# Mutating a minibinder against a Pseudomonadota acetyltransferase

Target acetyltransferase: MHIRAAKTNDVVKISELVTSLSHFYLTKSENELPEWFAQTLTHSAFLKRLESHEYSNFIYELDGEIIGYLAMKGNSHLFHLFVSEKHQGKGLSRALWEFATSVCISNTYTLRSSIYAIPVYRKFGFIESDTAGEKDGISFQPMELRV

Starting minibinder: MSKESLREELREVFKELLELFREFKEEIGEDVDDEVLEDFLDNLAEFFEFLNGDGDDASEEELSAKLEYYKEFKEDMEAYQASLKALVASRRSR

In silico complex, binder last:
Amino acid sequence: MHIRAAKTNDVVKISELVTSLSHFYLTKSENELPEWFAQTLTHSAFLKRLESHEYSNFIYELDGEIIGYLAMKGNSHLFHLFVSEKHQGKGLSRALWEFATSVCISNTYTLRSSIYAIPVYRKFGFIESDTAGEKDGISFQPMELRV
Amino acid sequence: MSKESLREELREVFKELLELFREFKEEIGEDVDDEVLEDFLDNLAEFFEFLNGDGDDASEEELSAKLEYYKEFKEDMEAYQASLKALVASRRSR
């Protein structure tokens, strides 16, 4: 089990991980993700981020399986953090985050959290930075961490 | 050298490697070979995991071998950086 750079060959496994977790955000219909959100989860969207120098993409791998994925946009914005449900509670999110911030140095980090993930990000030291918002049935909480 | 002293040196080398990696991304930018960046990042991730658990039971011999490896890796990356900076400077002088 180890952290490594994500590569373009990882697109399918990353997409599978993220798709396996996306049902927690869906309403009672599997086709109700708003288009702007769903577009960020396509194979082509992941491939573009993996090929872009603007993003730093890291995976947590166990026995050839991708069980965690973190993407930073620039040095300061946590764009994605996903950990497989089976492997939660083992400190993988924290390990990925701590490595990412060792590599991506900033005085302030930002993210947009789901409402139920706020406690996880508070444990990383994030605090709410603006009022919560909602778009097309997706609630989000802007948060920031000042170092 | 004691285990504690070796671990302190390893942590110092790790900090130096992190600074060097940031220079690769900030100062040299798109001129760095993608394969070199990926290899550098993979080495940093392995080093990070060693320092944060995987190496907790390492012998003095293992710690010394890791220190030698990462010092050599740092020298290799510094040589790459120097050659790349010379190449970039050459192109700008035209």

All structures and binding outcomes here were predicted from models, not measured.

## 1. E49M, N52R and Y70F

Binder Glu49 packed against target His2 and Ile3 and hydrogen-bonded to the Ile3 backbone, while binder Asn52 and Tyr70 had no lasting target contacts. With E49M, N52R and Y70F, the candidate likely ranked above the starting binder, and it became the best design so far.

Met49 packed against target Ile3 and Tyr60, Arg52 lay against target Ala95 and formed a salt bridge with Glu98, and Phe70 made no steady contact. The new charge pair and nonpolar packing may both have helped, although their effects were not separated.

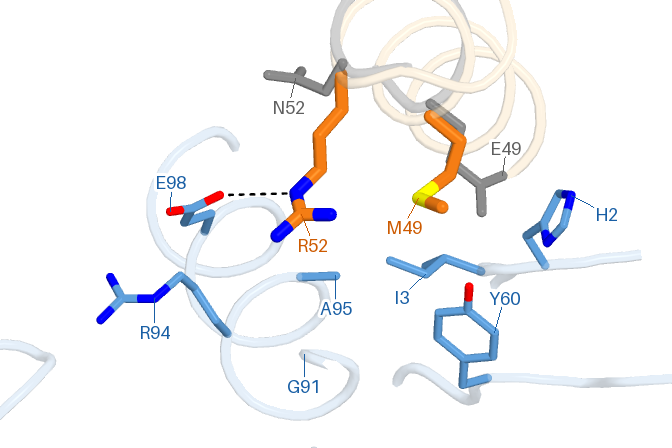
E49M and N52R near target Ile3, Tyr60, Ala95 and Glu98, with old side chains gray, new ones orange and target residues blue. Only one of the repeated predictions is pictured each time, with dashes for its possible hydrogen bonds; a bond that most other predictions lack is treated as absent in the text.

## 2. F48L

Binder Phe48, in helix 2, rested on target Ile3, Glu98 and Phe99. Predicted affinity with F48L was severely compromised.

No reliable binding arrangement emerged. Leucine is also hydrophobic, so the loss suggested that this site needed the size or flat face of an aromatic ring.

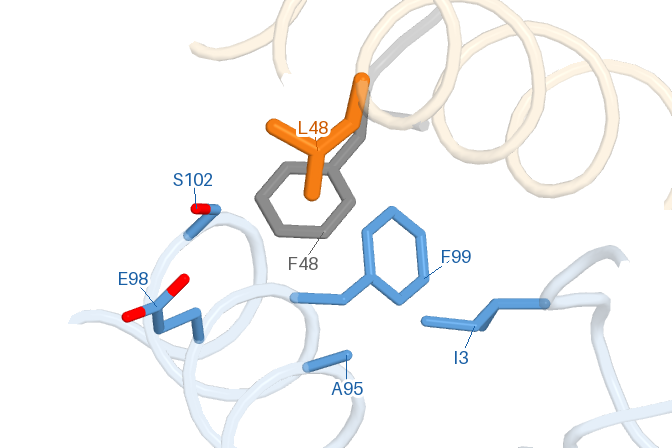
F48L beside target Ile3, Glu98 and Phe99.

## 3. R52E

Binder Arg52 contacted target Ala95 and paired with Glu98. R52E, placed in the best design so far, shifted predicted binding very unfavorably.

Glu52 sat close to target Glu98. Exchanging an attraction for a repulsion between carboxylates probably explained the loss.

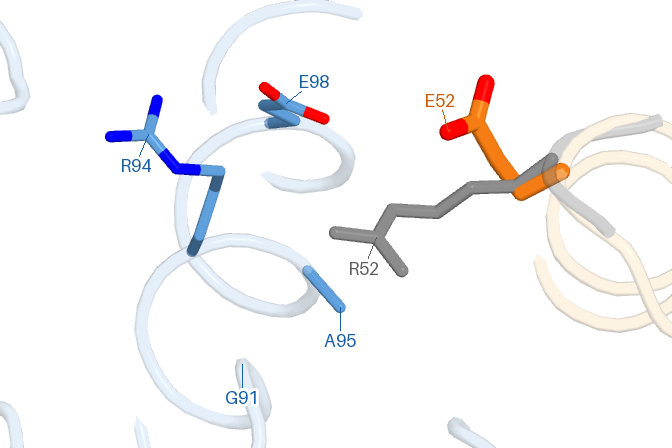
R52E beside target Ala95 and Glu98.

## 4. R22E, E38K and M49E

Binder Arg22 packed against target Ile105, Glu38 grazed target Ala5 and Lys7, and Met49 lay on target Ile3 and Tyr60. With R22E, E38K and M49E, the binder was predicted to grip the target far less well.

It adopted a different pose, in which Glu22 packed against and hydrogen-bonded to target Trp36, while Lys38 and Glu49 had no steady partners. The charge changes may together have disfavored the original pose.

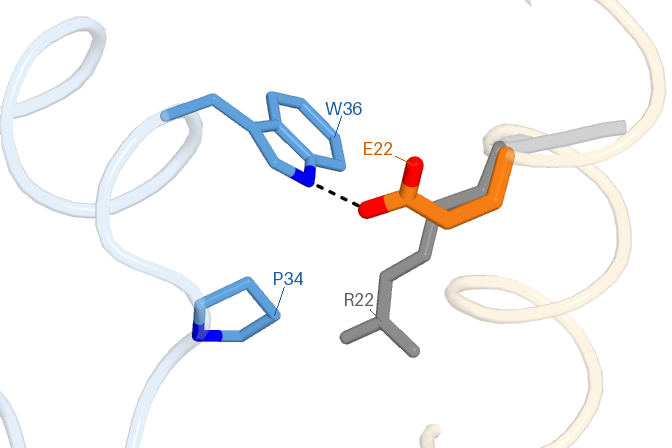
R22E near target Pro34 and Trp36, with the previous binder superposed on the candidate's pose.

## 5. E30H, D42E and F48M

Binder Glu30 brushed target His53, Asp42 hydrogen-bonded to the target's Ala5 backbone and paired with Lys7, and Phe48 covered target Ile3, Glu98 and Phe99. With E30H, D42E and F48M, the candidate likely ranked far below the best design so far.

Its position on the target was uncertain. Losing the Phe48 ring was a plausible cause, given candidate 2, but the other mutations could have contributed.

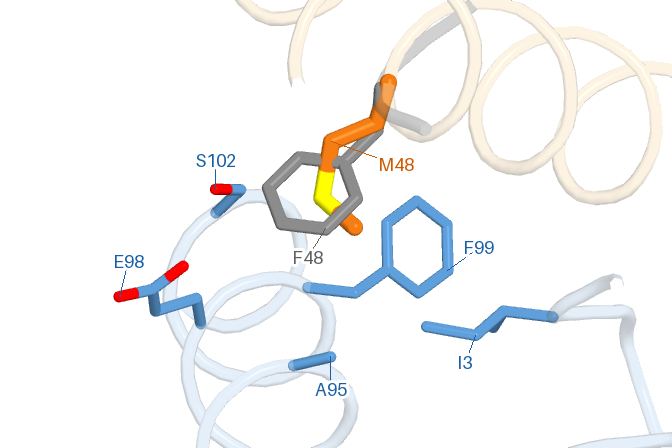
F48M beside target Ile3, Glu98 and Phe99.

## 6. A45Y

Binder Ala45 held its methyl group against target Ile3 and Phe99. The expected affinity with A45Y fell sharply.

The model yielded no dependable complex. Tyrosine was probably too large for a spot where helix 2 approached the target closely.

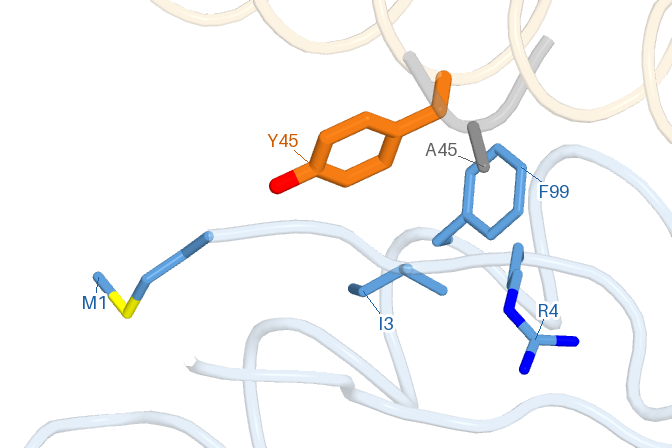
A45Y beside target Ile3 and Phe99.

## 7. L41E

Binder Leu41 packed against target Ala5, Phe58 and Val103. Introducing L41E shifted modelled binding strongly for the worse.

The candidate could not be placed with confidence. Burying a carboxylate among nonpolar side chains would strip away its water without supplying a compensating partner, a likely reason for the loss.

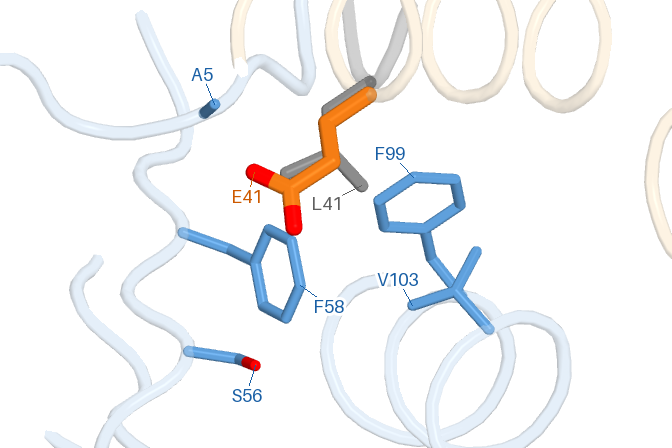
L41E beside target Ala5, Phe58 and Val103.

## 8. A45E

A45E replaced the binder alanine that touched target Ile3 and Phe99. With this mutation, the binder's predicted grip was much weaker.

No trustworthy pose was found. Glutamate added both size and charge, and together with A45Y it suggested a tight, nonpolar site.

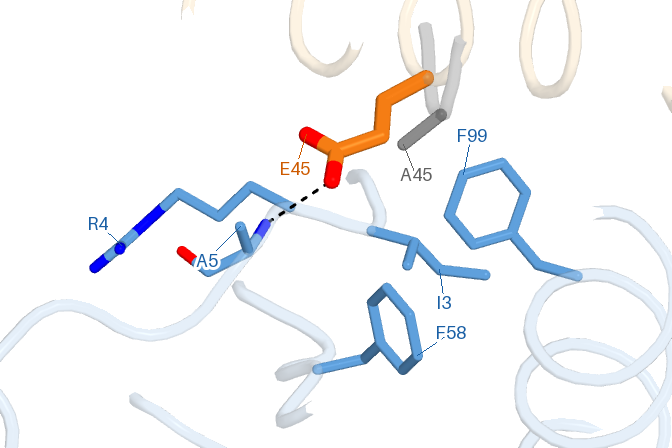
A45E beside target Ile3 and Phe99.

## 9. D34K

Binder Asp34, in helix 2, packed against and hydrogen-bonded to target His53. With D34K, the candidate likely ranked above the best design so far, and it took that place.

Lys34 only lightly touched target Leu50 and Glu51. Elsewhere, binder Leu18 gained contact with target Val103, Lys25 with target Ser56, and Glu30 with target His53, while Leu41 lost target Val103 and Met49 lost target Tyr60. A positive charge near target Glu51 may have helped, though no salt bridge appeared, as may the small rearrangement of the interface.

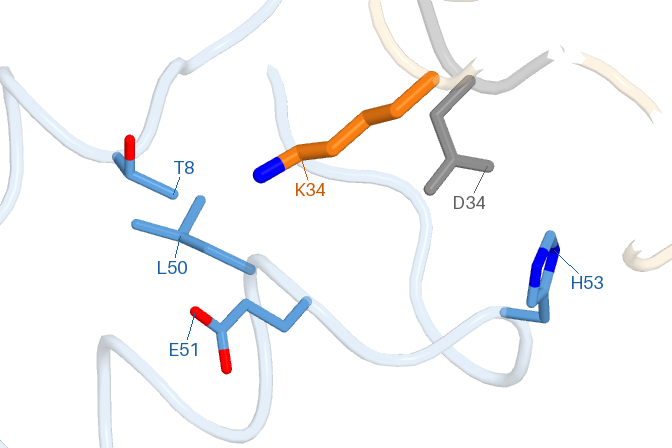
D34K beside target Leu50, Glu51 and His53.

## 10. L18Q, R22D, L41E and F48L

In helix 1, binder Leu18 touched target Ser102 and Val103, and Arg22 contacted target Ile105 and the Ser102 backbone. Binder Leu41 lay on target Ala5 and Phe58, and Phe48 on target Ile3, Glu98 and Phe99. Predicted affinity with L18Q, R22D, L41E and F48L was greatly reduced.

No convincing complex formed in the model. L41E and F48L had each been damaging alone, so the result revealed little about the helix 1 mutations.

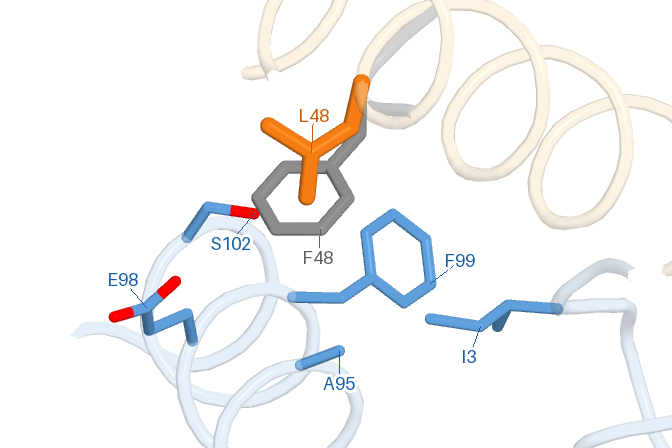
F48L near target Ile3, Glu98 and Phe99, superposed on the earlier design's pose.

## 11. D33P, L37Y, E38V and D42S

Binder Asp33 and Leu37 lacked steady target contacts, Glu38 packed against target Ala5 and Lys7, and Asp42 bonded to the target's Ala5 backbone and paired with Lys7. D33P, L37Y, E38V and D42S together shifted predicted binding favorably, giving a new best design so far.

Tyr37 packed against target His53, Pro33 grazed it, and the binder's Val32 backbone hydrogen-bonded to it. Binder Lys34 gained packing and a hydrogen bond at target Ser52. Val38 merely skimmed target Ala5 through Lys7, and Ser42 kept the Ala5 bond without the salt bridge. Binder Leu18 lost target Val103, and Arg22 lost target Ser102 and Ile105. Closer engagement of the target's His53 loop may have outweighed these losses, but no single mutation could be credited.

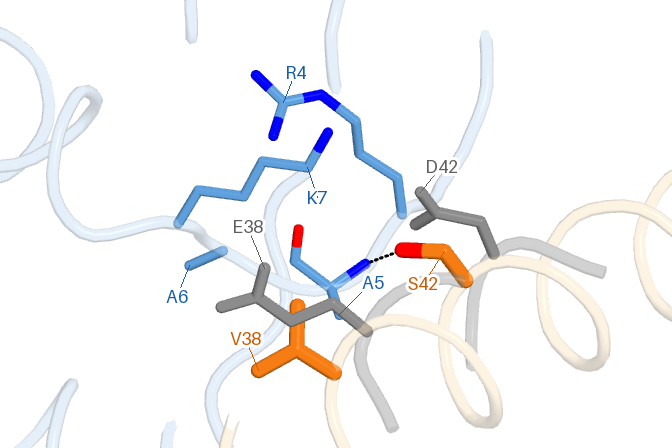
D42S and E38V beside target Ala5, Ala6 and Lys7.

## 12. F21Y

Binder Phe21, in helix 1, packed against target Val103. With F21Y, the binder was predicted to grip about as well as before, and the mutation was not kept.

Tyr21 made the same contact, suggesting that the ring did the packing and the hydroxyl added little.

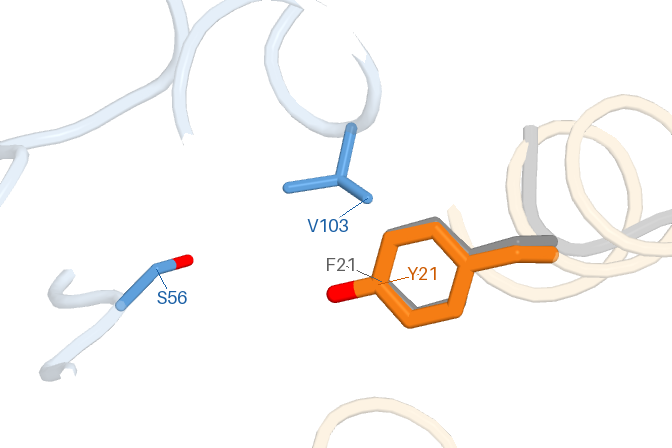
F21Y beside target Ser56 and Val103.

## 13. L18I, L44K and R52L

Binder Leu18 touched target Ser102, Leu44 packed against target Phe99, and Arg52 contacted target Ala95 and Glu98. With L18I, L44K and R52L, the candidate likely ranked far below the best design so far.

Its pose was unresolved. Placing a charge against target Phe99 and removing the salt bridge to Glu98 were both plausible causes.

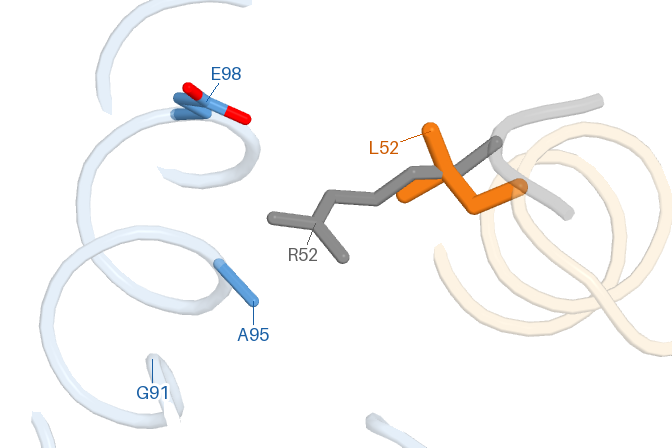
R52L near target Ala95 and Glu98, superposed on the earlier design's pose.

## 14. E30M, Y37F, S42E and F48L

Binder Glu30 and Tyr37 lay against target His53, Ser42 bonded to the target's Ala5 backbone, and Phe48 packed on target Glu98 and Phe99. Computed affinity with E30M, Y37F, S42E and F48L was badly compromised.

No reliable pose emerged. F48L could have sufficed to cause this, leaving the other mutations' effects unknown.

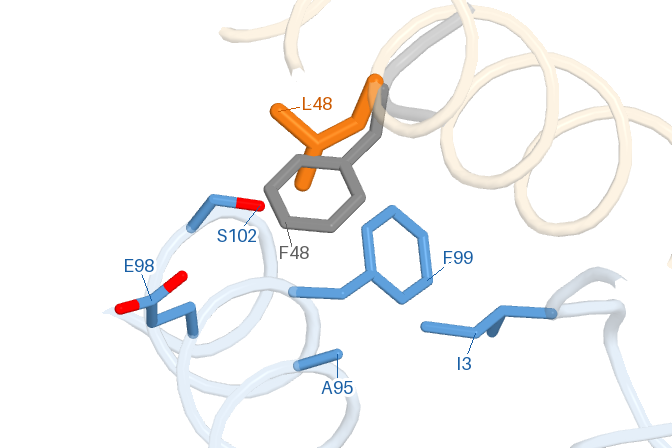
F48L near target Glu98 and Phe99, superposed on the earlier design's pose.

## 15. L18A, F21Y and G55A

Binder Leu18 contacted target Ser102, Phe21 contacted target Val103, and the binder's loop residue Gly55 had no steady partner. L18A, F21Y and G55A left predicted binding about where it was, and were not carried forward.

Ala18 grazed target Ser102, Tyr21 grazed target Ser56 and Val103, and Ala55 made no lasting contact. Binder Phe14 now reached target Ser102, Leu44 reached target Val103, and Lys34 bonded to the target's Leu50 backbone, perhaps compensating for the lighter packing.

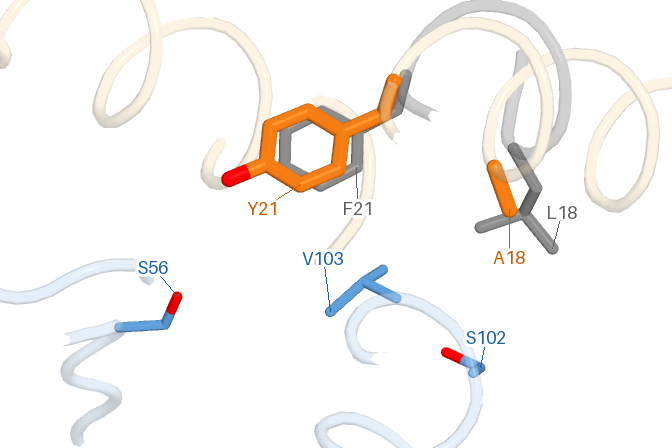
L18A and F21Y beside target Ser56, Ser102 and Val103.

## 16. F21L, K25R, E46L and R52P

Binder Phe21 packed on target Val103, Lys25 hydrogen-bonded to target Asn75, Glu46 brushed target Ile3, and Arg52 engaged target Ala95 and Glu98. With F21L, K25R, E46L and R52P, the modelled grip was far weaker.

The binder's placement was uncertain. Proline removed the salt bridge and may have distorted helix 2, although its effect was not isolated.

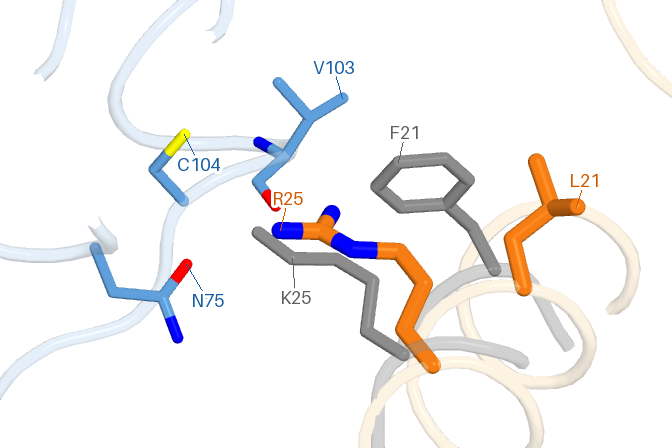
K25R and F21L near target Asn75 and Val103, superposed on the earlier design's pose.

## 17. S42L

Binder Ser42 hydrogen-bonded to the backbone of target Ala5. With S42L, the candidate likely ranked far below the best design so far.

Leu42 packed against target Ala5 and Lys7 but could not make that bond. Aspartate and serine had both supplied it, suggesting that a short polar side chain mattered more here than added packing.

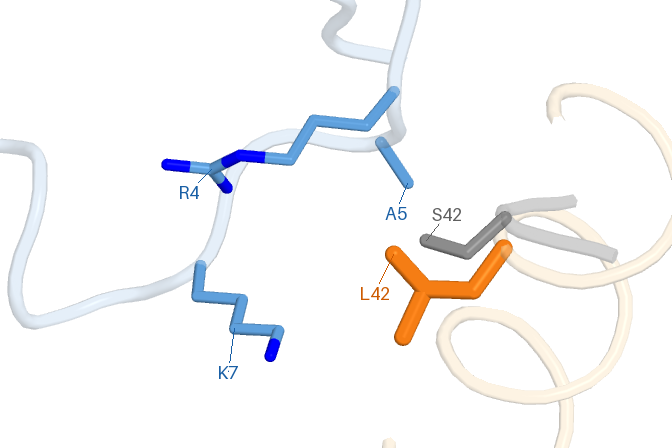
S42L beside target Ala5 and Lys7.

## 18. K25R, E30S and D57S

Binder Lys25 hydrogen-bonded to target Asn75, Glu30 packed against target His53, and Asp57 had no steady target contact. Predicted affinity with K25R, E30S and D57S was essentially unaltered, and the mutations were not retained.

Arg25 kept the bond, Ser30 kept the packing, and Ser57 found no partner. Preserving the same contacts probably accounted for the tie.

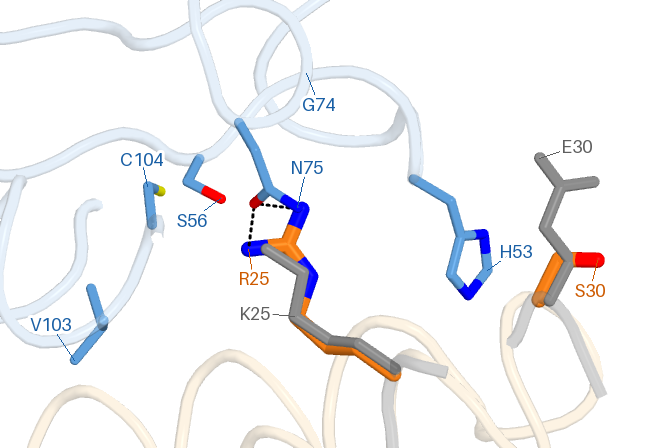
K25R and E30S beside target Asn75 and His53.

## The design and what the predictions favored

Candidate 11 was the best overall, with a confidently modelled interface and much better predicted binding than the start. It carried D33P, D34K, L37Y, E38V, D42S, E49M, N52R and Y70F.

Its sequence: MSKESLREELREVFKELLELFREFKEEIGEDVPKEVYVDFLSNLAEFFMFLRGDGDDASEEELSAKLEYFKEFKEDMEAYQASLKALVASRRSR

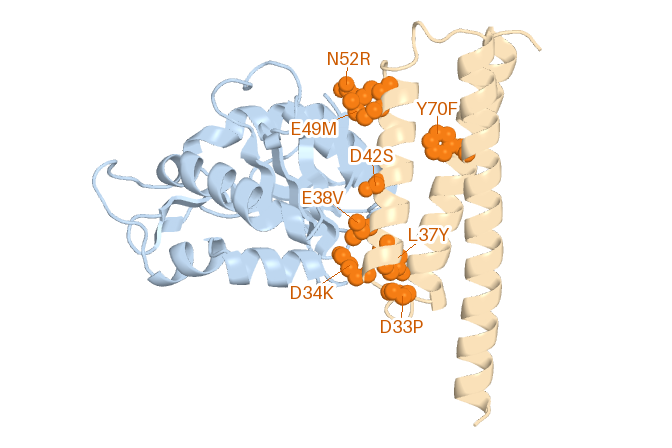
The whole final complex, with the target pale blue, the binder pale orange and side chains differing from the start as orange spheres.

The predictions favored a binder whose helix 2 covered the nonpolar patch of target Ile3, Phe58, Phe99 and Val103. Single mutations supported hydrophobic Leu41, small Ala45 and aromatic Phe48 on the binder, with Leu44 and Met49 completing that face on less direct evidence.

Around the patch, they favored a positive charge at binder position 52 facing target Glu98, a short polar residue at 42 bonding to the target's Ala5 backbone, and lysine over aspartate at 34 near target Glu51. Binder Tyr37 against target His53 belonged to an improved design but was never tested alone. Helix 1 accepted phenylalanine or tyrosine at 21, and binder positions 18, 25 and 30 tolerated some combined changes.

The changes to avoid, according to the predictions, were negative charge at binder positions 41, 45 or 52, bulk at 45, leucine at 42, and loss of the ring at 48.